# Substitutions in a minibinder against a Lachnospiraceae glycosyltransferase-like protein

The starting design is a 70-residue minibinder with two helices, set against a mostly helical, largely hydrophobic surface of a glycosyltransferase 2-like domain-containing protein from Lachnospiraceae. All structures and outcomes are computed, not measured, with binding changes reflecting how a model judges each interface.

Target sequence: MNDGKVSVLMSVYDGETVSNLNTALKSIKKQSYIPDEVIIVKDGALKKELDDAVSDFAASFENVNIVPLKKNRGLGIALAAGLRACSYEFVARMDSDDISLFERFKIQREFLLKHKDISALGSDISEFIDEGHILRTKRMPATYEQLYRYGRFRNPLNHMSVMFRRADILKVGGYIHFPGLEDYHLWCRLLAGGFKIANTKTVLIYARLGNSLDFSKRRGGIKYFMQYLRLRFFQLSIGYTNLFEFIGGSFLSSVICLIPATFRNVVYKVLRK

Starting binder: DEEEELEEFLRELRRAMKEFREEIREFKKNSNNDNDEIDIVLAFVEILFEVLTRPFEFLLRELRRRRRRR

Co-folded model of the target and the binder:
């Protein structure tokens, strides 16, 4: 299917706030290229306020398809269901709490129309806590050649910024259940399958961060480390990485994931006298 | 308390690494032969388990030593 049209794919679950969701949905309505459809997956039952916000958006925006799931199944399963409901060549992935910048869909669509060999296109992002206050900008390598090497050890695309070719994503099996790393798992399958990815060297998303207290407590941990080990083994099993890269990536993941702030105090106590 | 937190962390890590080793063994059963690479992976995971747990076991031993009163 080569229609040059854009489906927006968003999953919403009951942990989202009405204010965040309305901000995200407003950014879709304000795009310079108006998307040709919006797919909203309700990942389990939503509280009334969230449910009303979704319904109000569907009433005010042309061509919205709501895909309800009976229970929260997690992002991978929710996006798999939503991807099957997408009708058009390009899928713009969007988190329910982020802001797509004014020209995001136009820029990414035009890029993919021009560069037919690129299957998934991400961007740089700027992270914020409160609307209007940018904390930092996360910049990504731009070219397929850089990203092929980068993707062996680091997630090569900012998931909330990606526009991809629906057909190519489906050829590698689409989204699957892989909590915490659903996107990285998908990018590894694309790259191992010979598909190309890229990033535009421009910020196209304002990505919302949680508050600093919750933020520090949710990073790392044994569960996240184990998901990384499973991913590293998966990369090896499909031929994306070799044994040395598996070993190196596994050590890298252990350093990043297993030094929680709480154990720093224990280390200081032991090292003093 | 820090000793209890470290004990729980080590218990969880040991359980998680055991589960991962079983997942790899299950993958090996379901794959074709020429599993030398998977055997190397299993050996590495055993070494990784030891490398990861030893510093925390050392810290736990030192916390217990410092907590003992005379």
């Amino acid at each position: 299917m080569n229609d040059g049209k854009v489906s927006v794919l968003m999953s919403v679950y009951d942990g989202e706030t009405v204010s965040n969701l309305n901000t995200a949905l407003k950014s879709i309505k304000k795009q310079s290229y108006i998307p040709d459809e919006v797919i909203i997956v309700k990942d389990g039952a939503l509280k009334k306020e969230l449910d009303d916000a979704v319904s109000d958006f569907a009433a005010s925006f042309e061509n919205v398809n709501i895909v309800p799931l009976k229970k929260n199944r997690g992002l991978g399963i929710a996006l798999a269901a939503g991807l099957r409901a997408c009708s058009y060549e390009f899928v713009a992935r969007m988190d329910s709490d982020d802001i797509s910048l004014f020209e995001r869909f136009k820029i990414q669509r035009e890029f993919l129309l021009k560069h037919k060999d690129i299957s998934a296109l991400g961007s740089d992002i700027s992270e914020f806590i409160d609307e209007g206050h940018i904390l930092r900008t996360k910049r990504m390598p731009a070219t397929y050649e850089q990203l092929y090497r980068y993707g062996r050890f680091r997630n090569p695309l900012n998931h909330m910024s990606v526009m991809f070719r629906r057909a190519d994503i489906l050829k590698v099996g689409g989204y699957i259940h892989f909590p915490g790393l659903e996107d990285y798992h998908l990018w590894c399958r694309l790259l191992a399958g010979g598909f190309k990815i890229a990033n535009t060297k421009t910020v196209l998303i304002y990505a919302r961060l949680g508050n600093s207290l919750d933020f520090s407590k949710r990073r790392g941990g044994i569960k996240y480390f184990m998901q990384y080990l499973r991913l590293r083994f998966f990369q090896l099993s499909i031929g994306y990485t070799n044994l040395f890269e598996f070993i190196g990536g596994s050590f890298l993941s252990s350093v990043i994931c297993l030094i929680p702030a709480t154990f720093r105090n224990v280390v200081y106590k032991v090292l003093r006298k | 308390d820090e000793e209890e937190e470290l004990e729980e962390f080590l218990r969880e890590l040991r359980r998680a690494m055991k589960e991962f080793r079983e997942e790899i063994r299950e993958f090996k059963k379901n794959s074709n032969n020429d599993n030398d690479e998977i055997d190397i992976v299993l050996a590495f995971v055993e070494i990784l388990f030891e490398v990861l747990t030893r510093p925390f076991e050392f810290l736990l031993r030192e916390l217990r030593r410092r907590r003992r009163r005379r």

Below, residues numbered up to 70 belong to the binder, and higher numbers to the target. Helix 1 lies along I222, M226, L229 and F233, with salt bridges from E2 to K269 and from E23 to R230. Helix 2 runs from L236 and L243 past F246 and L258 to V270. Each mutant is built from and compared with the reference, the best design so far.

## F56→Y

Would the F56→Y mutant bind more weakly than the reference, or more strongly?

Prediction: More strongly, most likely. F56 only grazes L258, whereas Y56 hydrogen-bonds to its backbone and packs against F263. The added hydroxyl plausibly helps seat the ring. This mutant becomes the reference.

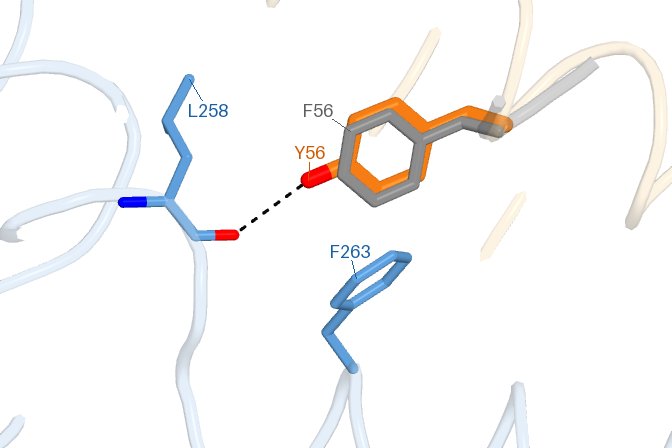
F56→Y beside L258 and F263, with the old side chain gray, the new one orange and target residues blue. Throughout, dashed lines are the polar contacts of just the one model drawn; the description keeps to bonds found in a majority of the models.

## R66→I

How does R66→I affect complex formation?

Prediction: It leaves it about the same. R66 packs on V270 and hydrogen-bonds to the backbone of K269, V270 and R272, while I66 merely brushes K269 and V270. L13 also loses I222. These bonds near the binder's end seem dispensable. The reference stays.

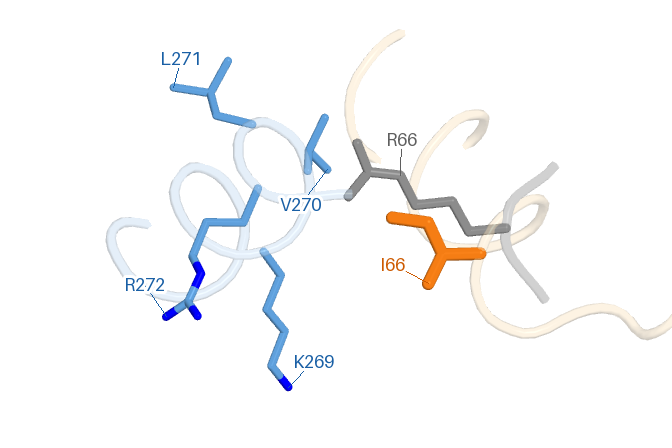
R66→I with K269, V270, L271 and R272.

## I40→E

Is I40→E a stronger binder, a weaker binder, or no change?

Prediction: A much weaker binder. Both side chains pack on L243, so lost contact is not the explanation. A carboxylate pressed against leucine probably gives up water without gaining a polar partner. I40 is kept.

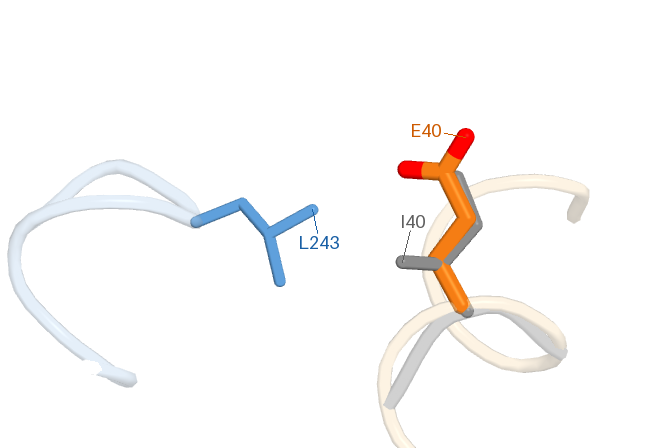
I40→E next to L243.

## M17→I and E23→Q

True or false: M17→I with E23→Q would impair recognition of the target.

Prediction: True, recognition suffers. M17 packs on M226 and L229, but the shorter, branched I17 hardly reaches M226. Q23 replaces the packing and salt bridge of E23 with a hydrogen bond to R230. Either loss could be responsible, and a new contact between L63 and K269 does not compensate. Neither substitution is kept.

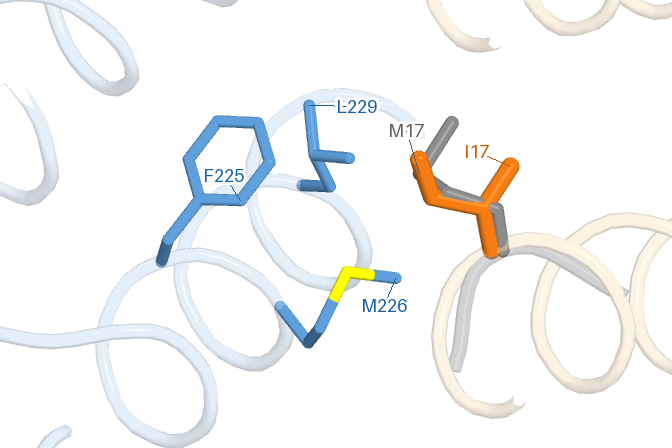
M17→I with F225, M226 and L229.

## A16→G and L48→F

Does combining A16→G and L48→F sacrifice binding strength?

Prediction: No, strength improves. L48 packs only on L229, while the larger F48 also reaches F225, S250, F251 and S254. G16 gives up most of alanine's contact with M226, and L13 shifts from I222 to F225. Better filling by the ring is a plausible cause, though neither substitution is tested alone. Both join Y56 in the new reference.

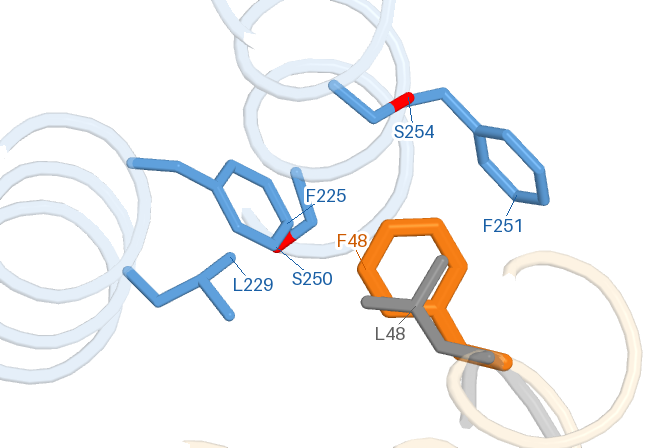
L48→F among F225, L229, S250, F251 and S254.

## E5→M and F9→Q

Would E5→M with F9→Q bind more weakly than the reference, or more strongly?

Prediction: Probably neither; they are roughly equal. Position 5 trades a salt bridge with R218 for packing on T262, and Q9 keeps I222 but loses L258. Y56 loses its hydrogen bond, while L6, E12 and L13 gain V266, K223 and I222, respectively. Gains may offset losses, and the reference stands.

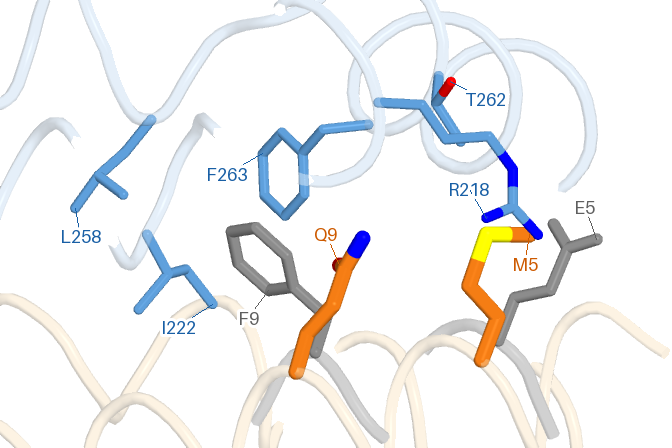
F9→Q and E5→M near R218, I222, L258, T262 and F263.

## F20→I and V41→W

What happens to complex formation with F20→I and V41→W?

Prediction: It is disfavoured. I20 keeps M226, L229 and R230 but no longer reaches F233. W41 keeps F233 and exchanges F246 for L236 and S237. Nearby, E37 loses L236, I40 loses L243, F44 moves from F246 to L243, and V45 picks up F246. Tryptophan may crowd this patch, or the missing ring at position 20 may matter more. The pair is dropped.

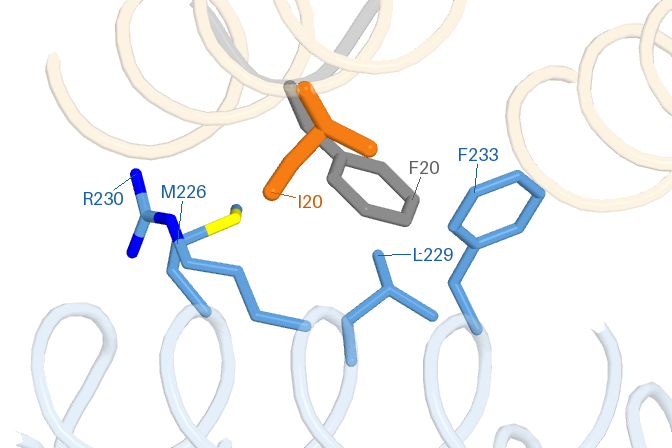
F20→I with M226, L229, R230 and F233.

## E5→Q and L63→I

Where does E5→Q with L63→I belong: stronger binder, weaker binder, or no change?

Prediction: No real change. Q5 loses the R218 salt bridge and just skims V266, while I63 holds V270 but releases V266. Both lost contacts appear peripheral. The reference is retained.

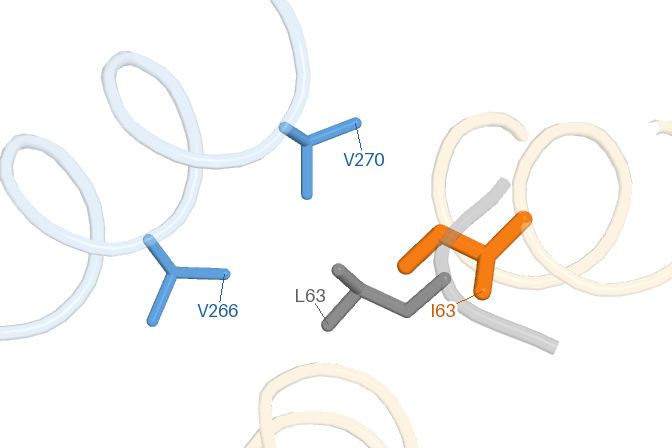
L63→I beside V266 and V270.

## F20→D and E62→I

F20→D with E62→I would impair recognition. Is that true?

Prediction: Yes, severely. D20 forms a salt bridge with R230 but abandons the packing of F20 on M226, L229 and F233. I62 has no lasting contact where E62 meets V270, and the binder adopts a different pose. A small, charged residue probably suits the hydrophobic patch poorly, although position 62 may contribute. Neither is carried forward.

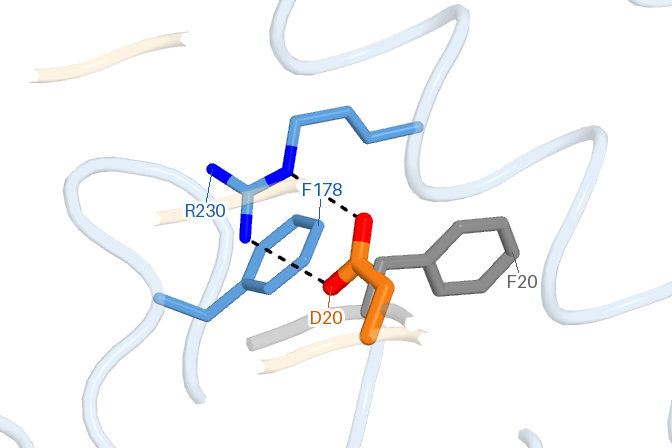
F20→D with F178 and R230, the old binder overlaid on the new pose.

## F9→T and F48→H

Do F9→T and F48→H together cost binding strength?

Prediction: Yes, strength is sacrificed. T9 keeps I222 but loses L258. H48 packs on F251 and hydrogen-bonds to S254, yet loses F225, L229 and S250. Elsewhere, E37 gains L243 and L63 loses V270. Since position 9 tolerates glutamine in an earlier mutant, the smaller, more polar ring at 48 is the likelier cause. Both phenylalanines stay.

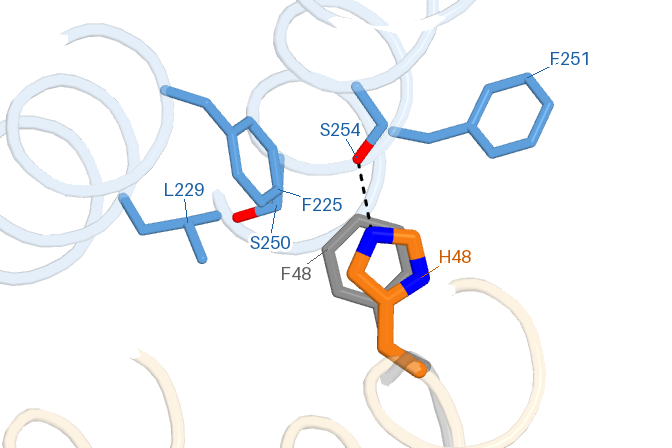
F48→H among F225, L229, S250, F251 and S254.

## R66→I with G16 and F48 present

Would R66→I bind more weakly than the current reference, or more strongly?

Prediction: Probably neither. I66 packs on K273 in place of arginine's packing on V270 and backbone hydrogen bonds to V270 and R272. Again those bonds seem to add little, and the reference holds.

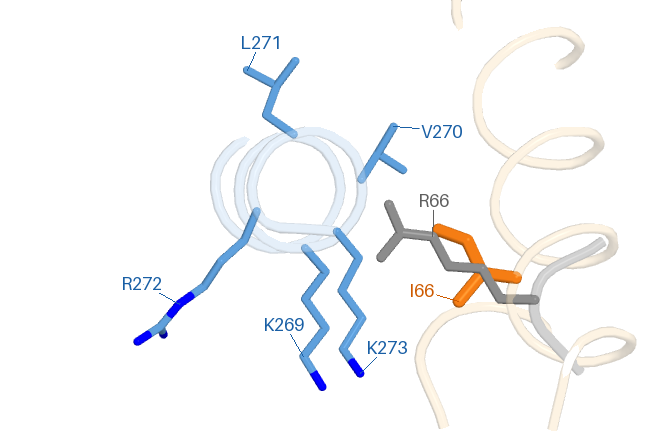
R66→I alongside K269 through K273.

## A43→L

What does A43→L do to complex formation?

Prediction: Essentially nothing. Neither alanine nor leucine makes steady contact with the target, so the extra hydrophobic bulk presumably has nothing to bury against. A43 remains.

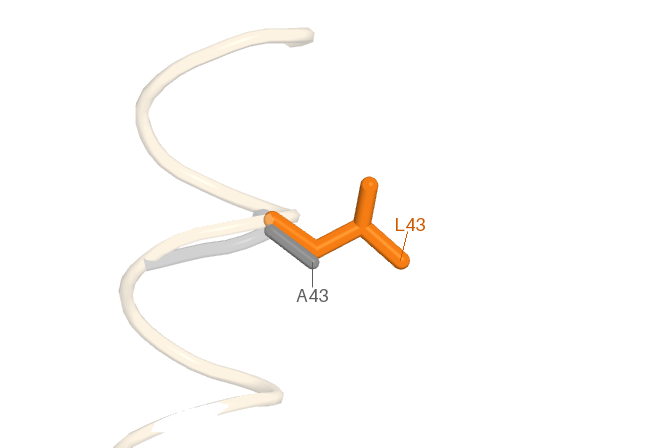
A43→L, with no target residue near enough to be drawn.

## E2→D and L63→I

Does E2→D with L63→I count as stronger, weaker, or unchanged?

Prediction: About unchanged. The shorter D2 only brushes K269, losing the salt bridge, and I63 again keeps V270 without V266. The binder's ends appear forgiving. Neither substitution is adopted.

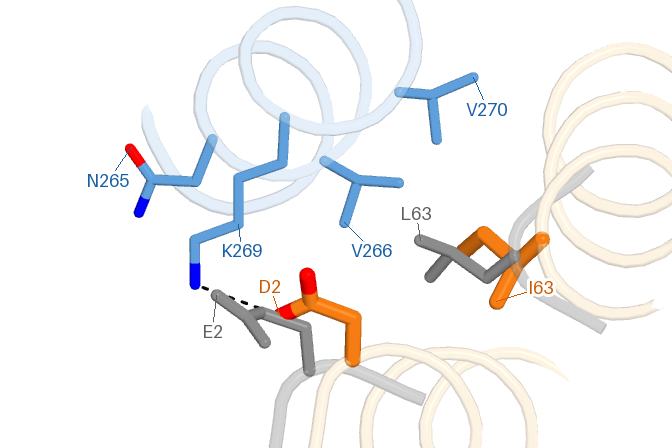
E2→D and L63→I near N265, V266, K269 and V270.

## E2→R and R66→H

True or false: E2→R with R66→H would impair recognition.

Prediction: False, recognition stays steady. Neither new residue holds a contact, so the K269 salt bridge and the bonds to V270 and R272 disappear. L59 also loses V270, and Y56 its hydrogen bond, suggesting that even this bond is not essential. The reference is unchanged.

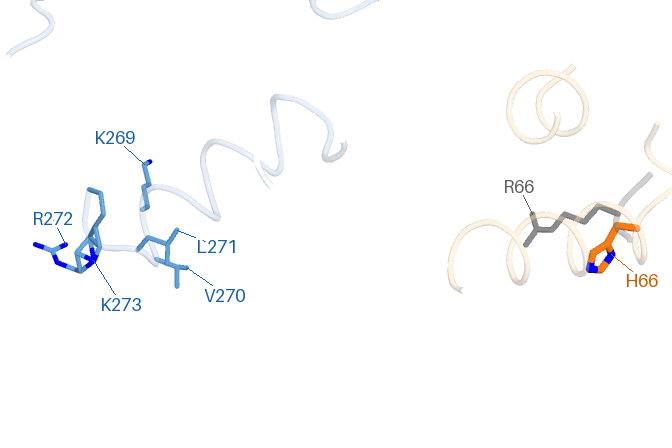
R66→H alongside K269 through K273.

## E2→D and F9→Q

Is binding strength sacrificed by E2→D with F9→Q?

Prediction: No, it is preserved. This time D2 keeps the K269 salt bridge. Q9 retains I222 but not L258, Y56 loses its hydrogen bond, and L13 gains I222. Position 9 apparently does not need a ring. The reference carries on.

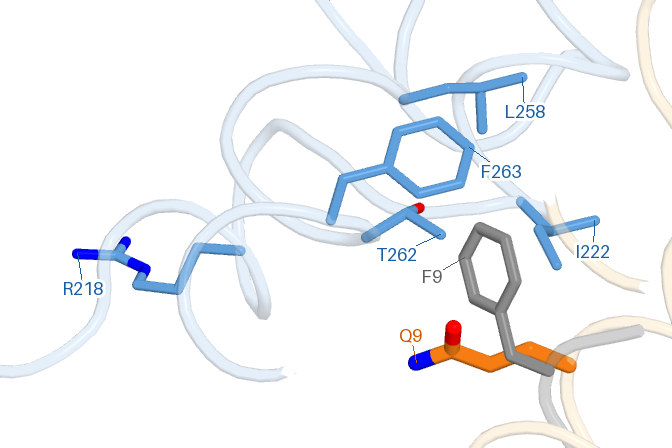
F9→Q near R218, I222, L258, T262 and F263.

## V41→M and R66→E

Would V41→M with R66→E bind more weakly than the reference, or more strongly?

Prediction: Far more weakly, most likely. M41 keeps F233 and F246 and adds L236, which E37 loses. E66 gives up V270 and R272 and scarcely meets K269. The contacts do not explain so large a drop. Position 66 tolerates isoleucine and histidine, which hints at crowding by M41, but the charge reversal cannot be excluded. Both are discarded.

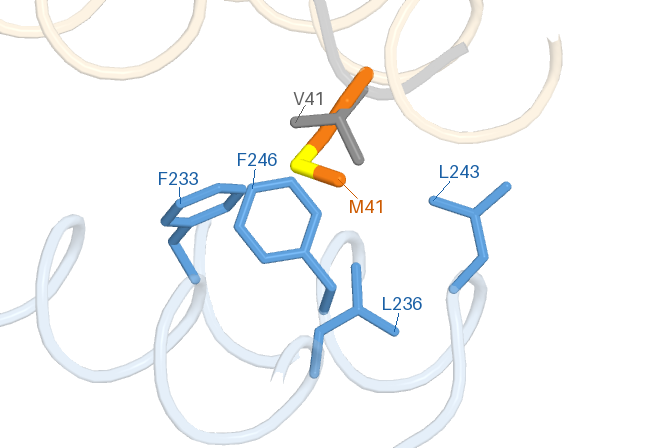
V41→M among F233, L236, L243 and F246.

## G16→I and Y56→F

How do G16→I and Y56→F affect complex formation?

Prediction: It is strongly disfavoured. Where G16 only skims M226, I16 packs on I222, F225 and M226. F56 loses F263 and the hydrogen bond to L258. E19 gains M226, and F20 and V45 gain F246, but F20 loses R230, E37 loses L236 and I40 loses L243. Undoing the earlier tyrosine gain probably contributes, and I16 may wedge the helix out of place. The reference stays.

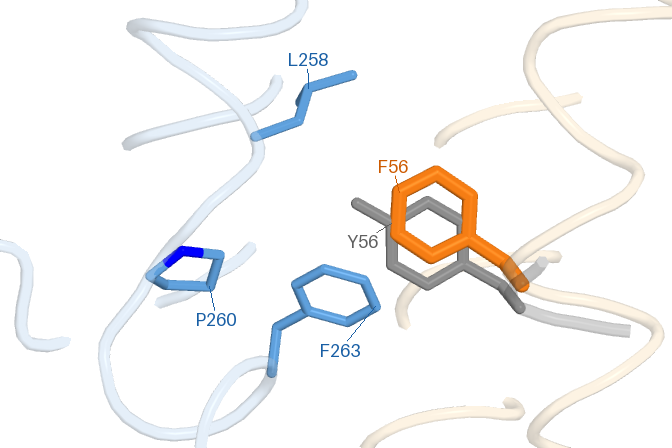
Y56→F with L258, P260 and F263.

## The resulting design

The best design carries A16→G, L48→F and F56→Y, and is predicted to bind far better than the start, with a confidently modelled interface.

Final binder: DEEEELEEFLRELRRGMKEFREEIREFKKNSNNDNDEIDIVLAFVEIFFEVLTRPYEFLLRELRRRRRRR

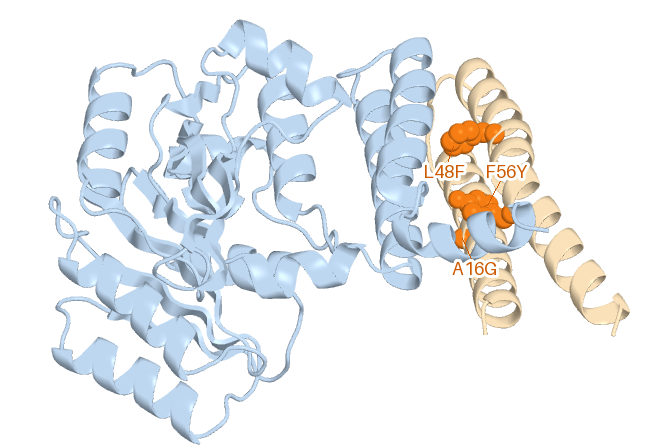
The whole final complex, with the target pale blue, the binder pale orange and side chains that differ from the start as orange spheres.

## What this target wants

The predictions favor a well-fitted hydrophobic core. It has phenylalanine at 20 across M226, L229 and F233, phenylalanine at 48 among F225, L229 and F251, and nonpolar I40 against L243. Tyrosine is preferred to phenylalanine at 56, beside L258 and F263. I24, F27, I38, F44 and L52 also pack on the target but are untested.

Evidence from paired substitutions is less certain, but favors a small residue at 16, valine at 41, and keeping M17 and the salt-bridging E23. Positions 2, 5, 9, 43 and 63 tolerate the substitutions tried in mutants that leave the core intact, and 66 accepts isoleucine or histidine.

The predictions argue against acidic residues at 40 and probably 20, a polar ring at 48, and extra bulk at 16 or 41. An added contact or salt bridge is no guarantee of better predicted binding when it comes at the expense of the core's fit.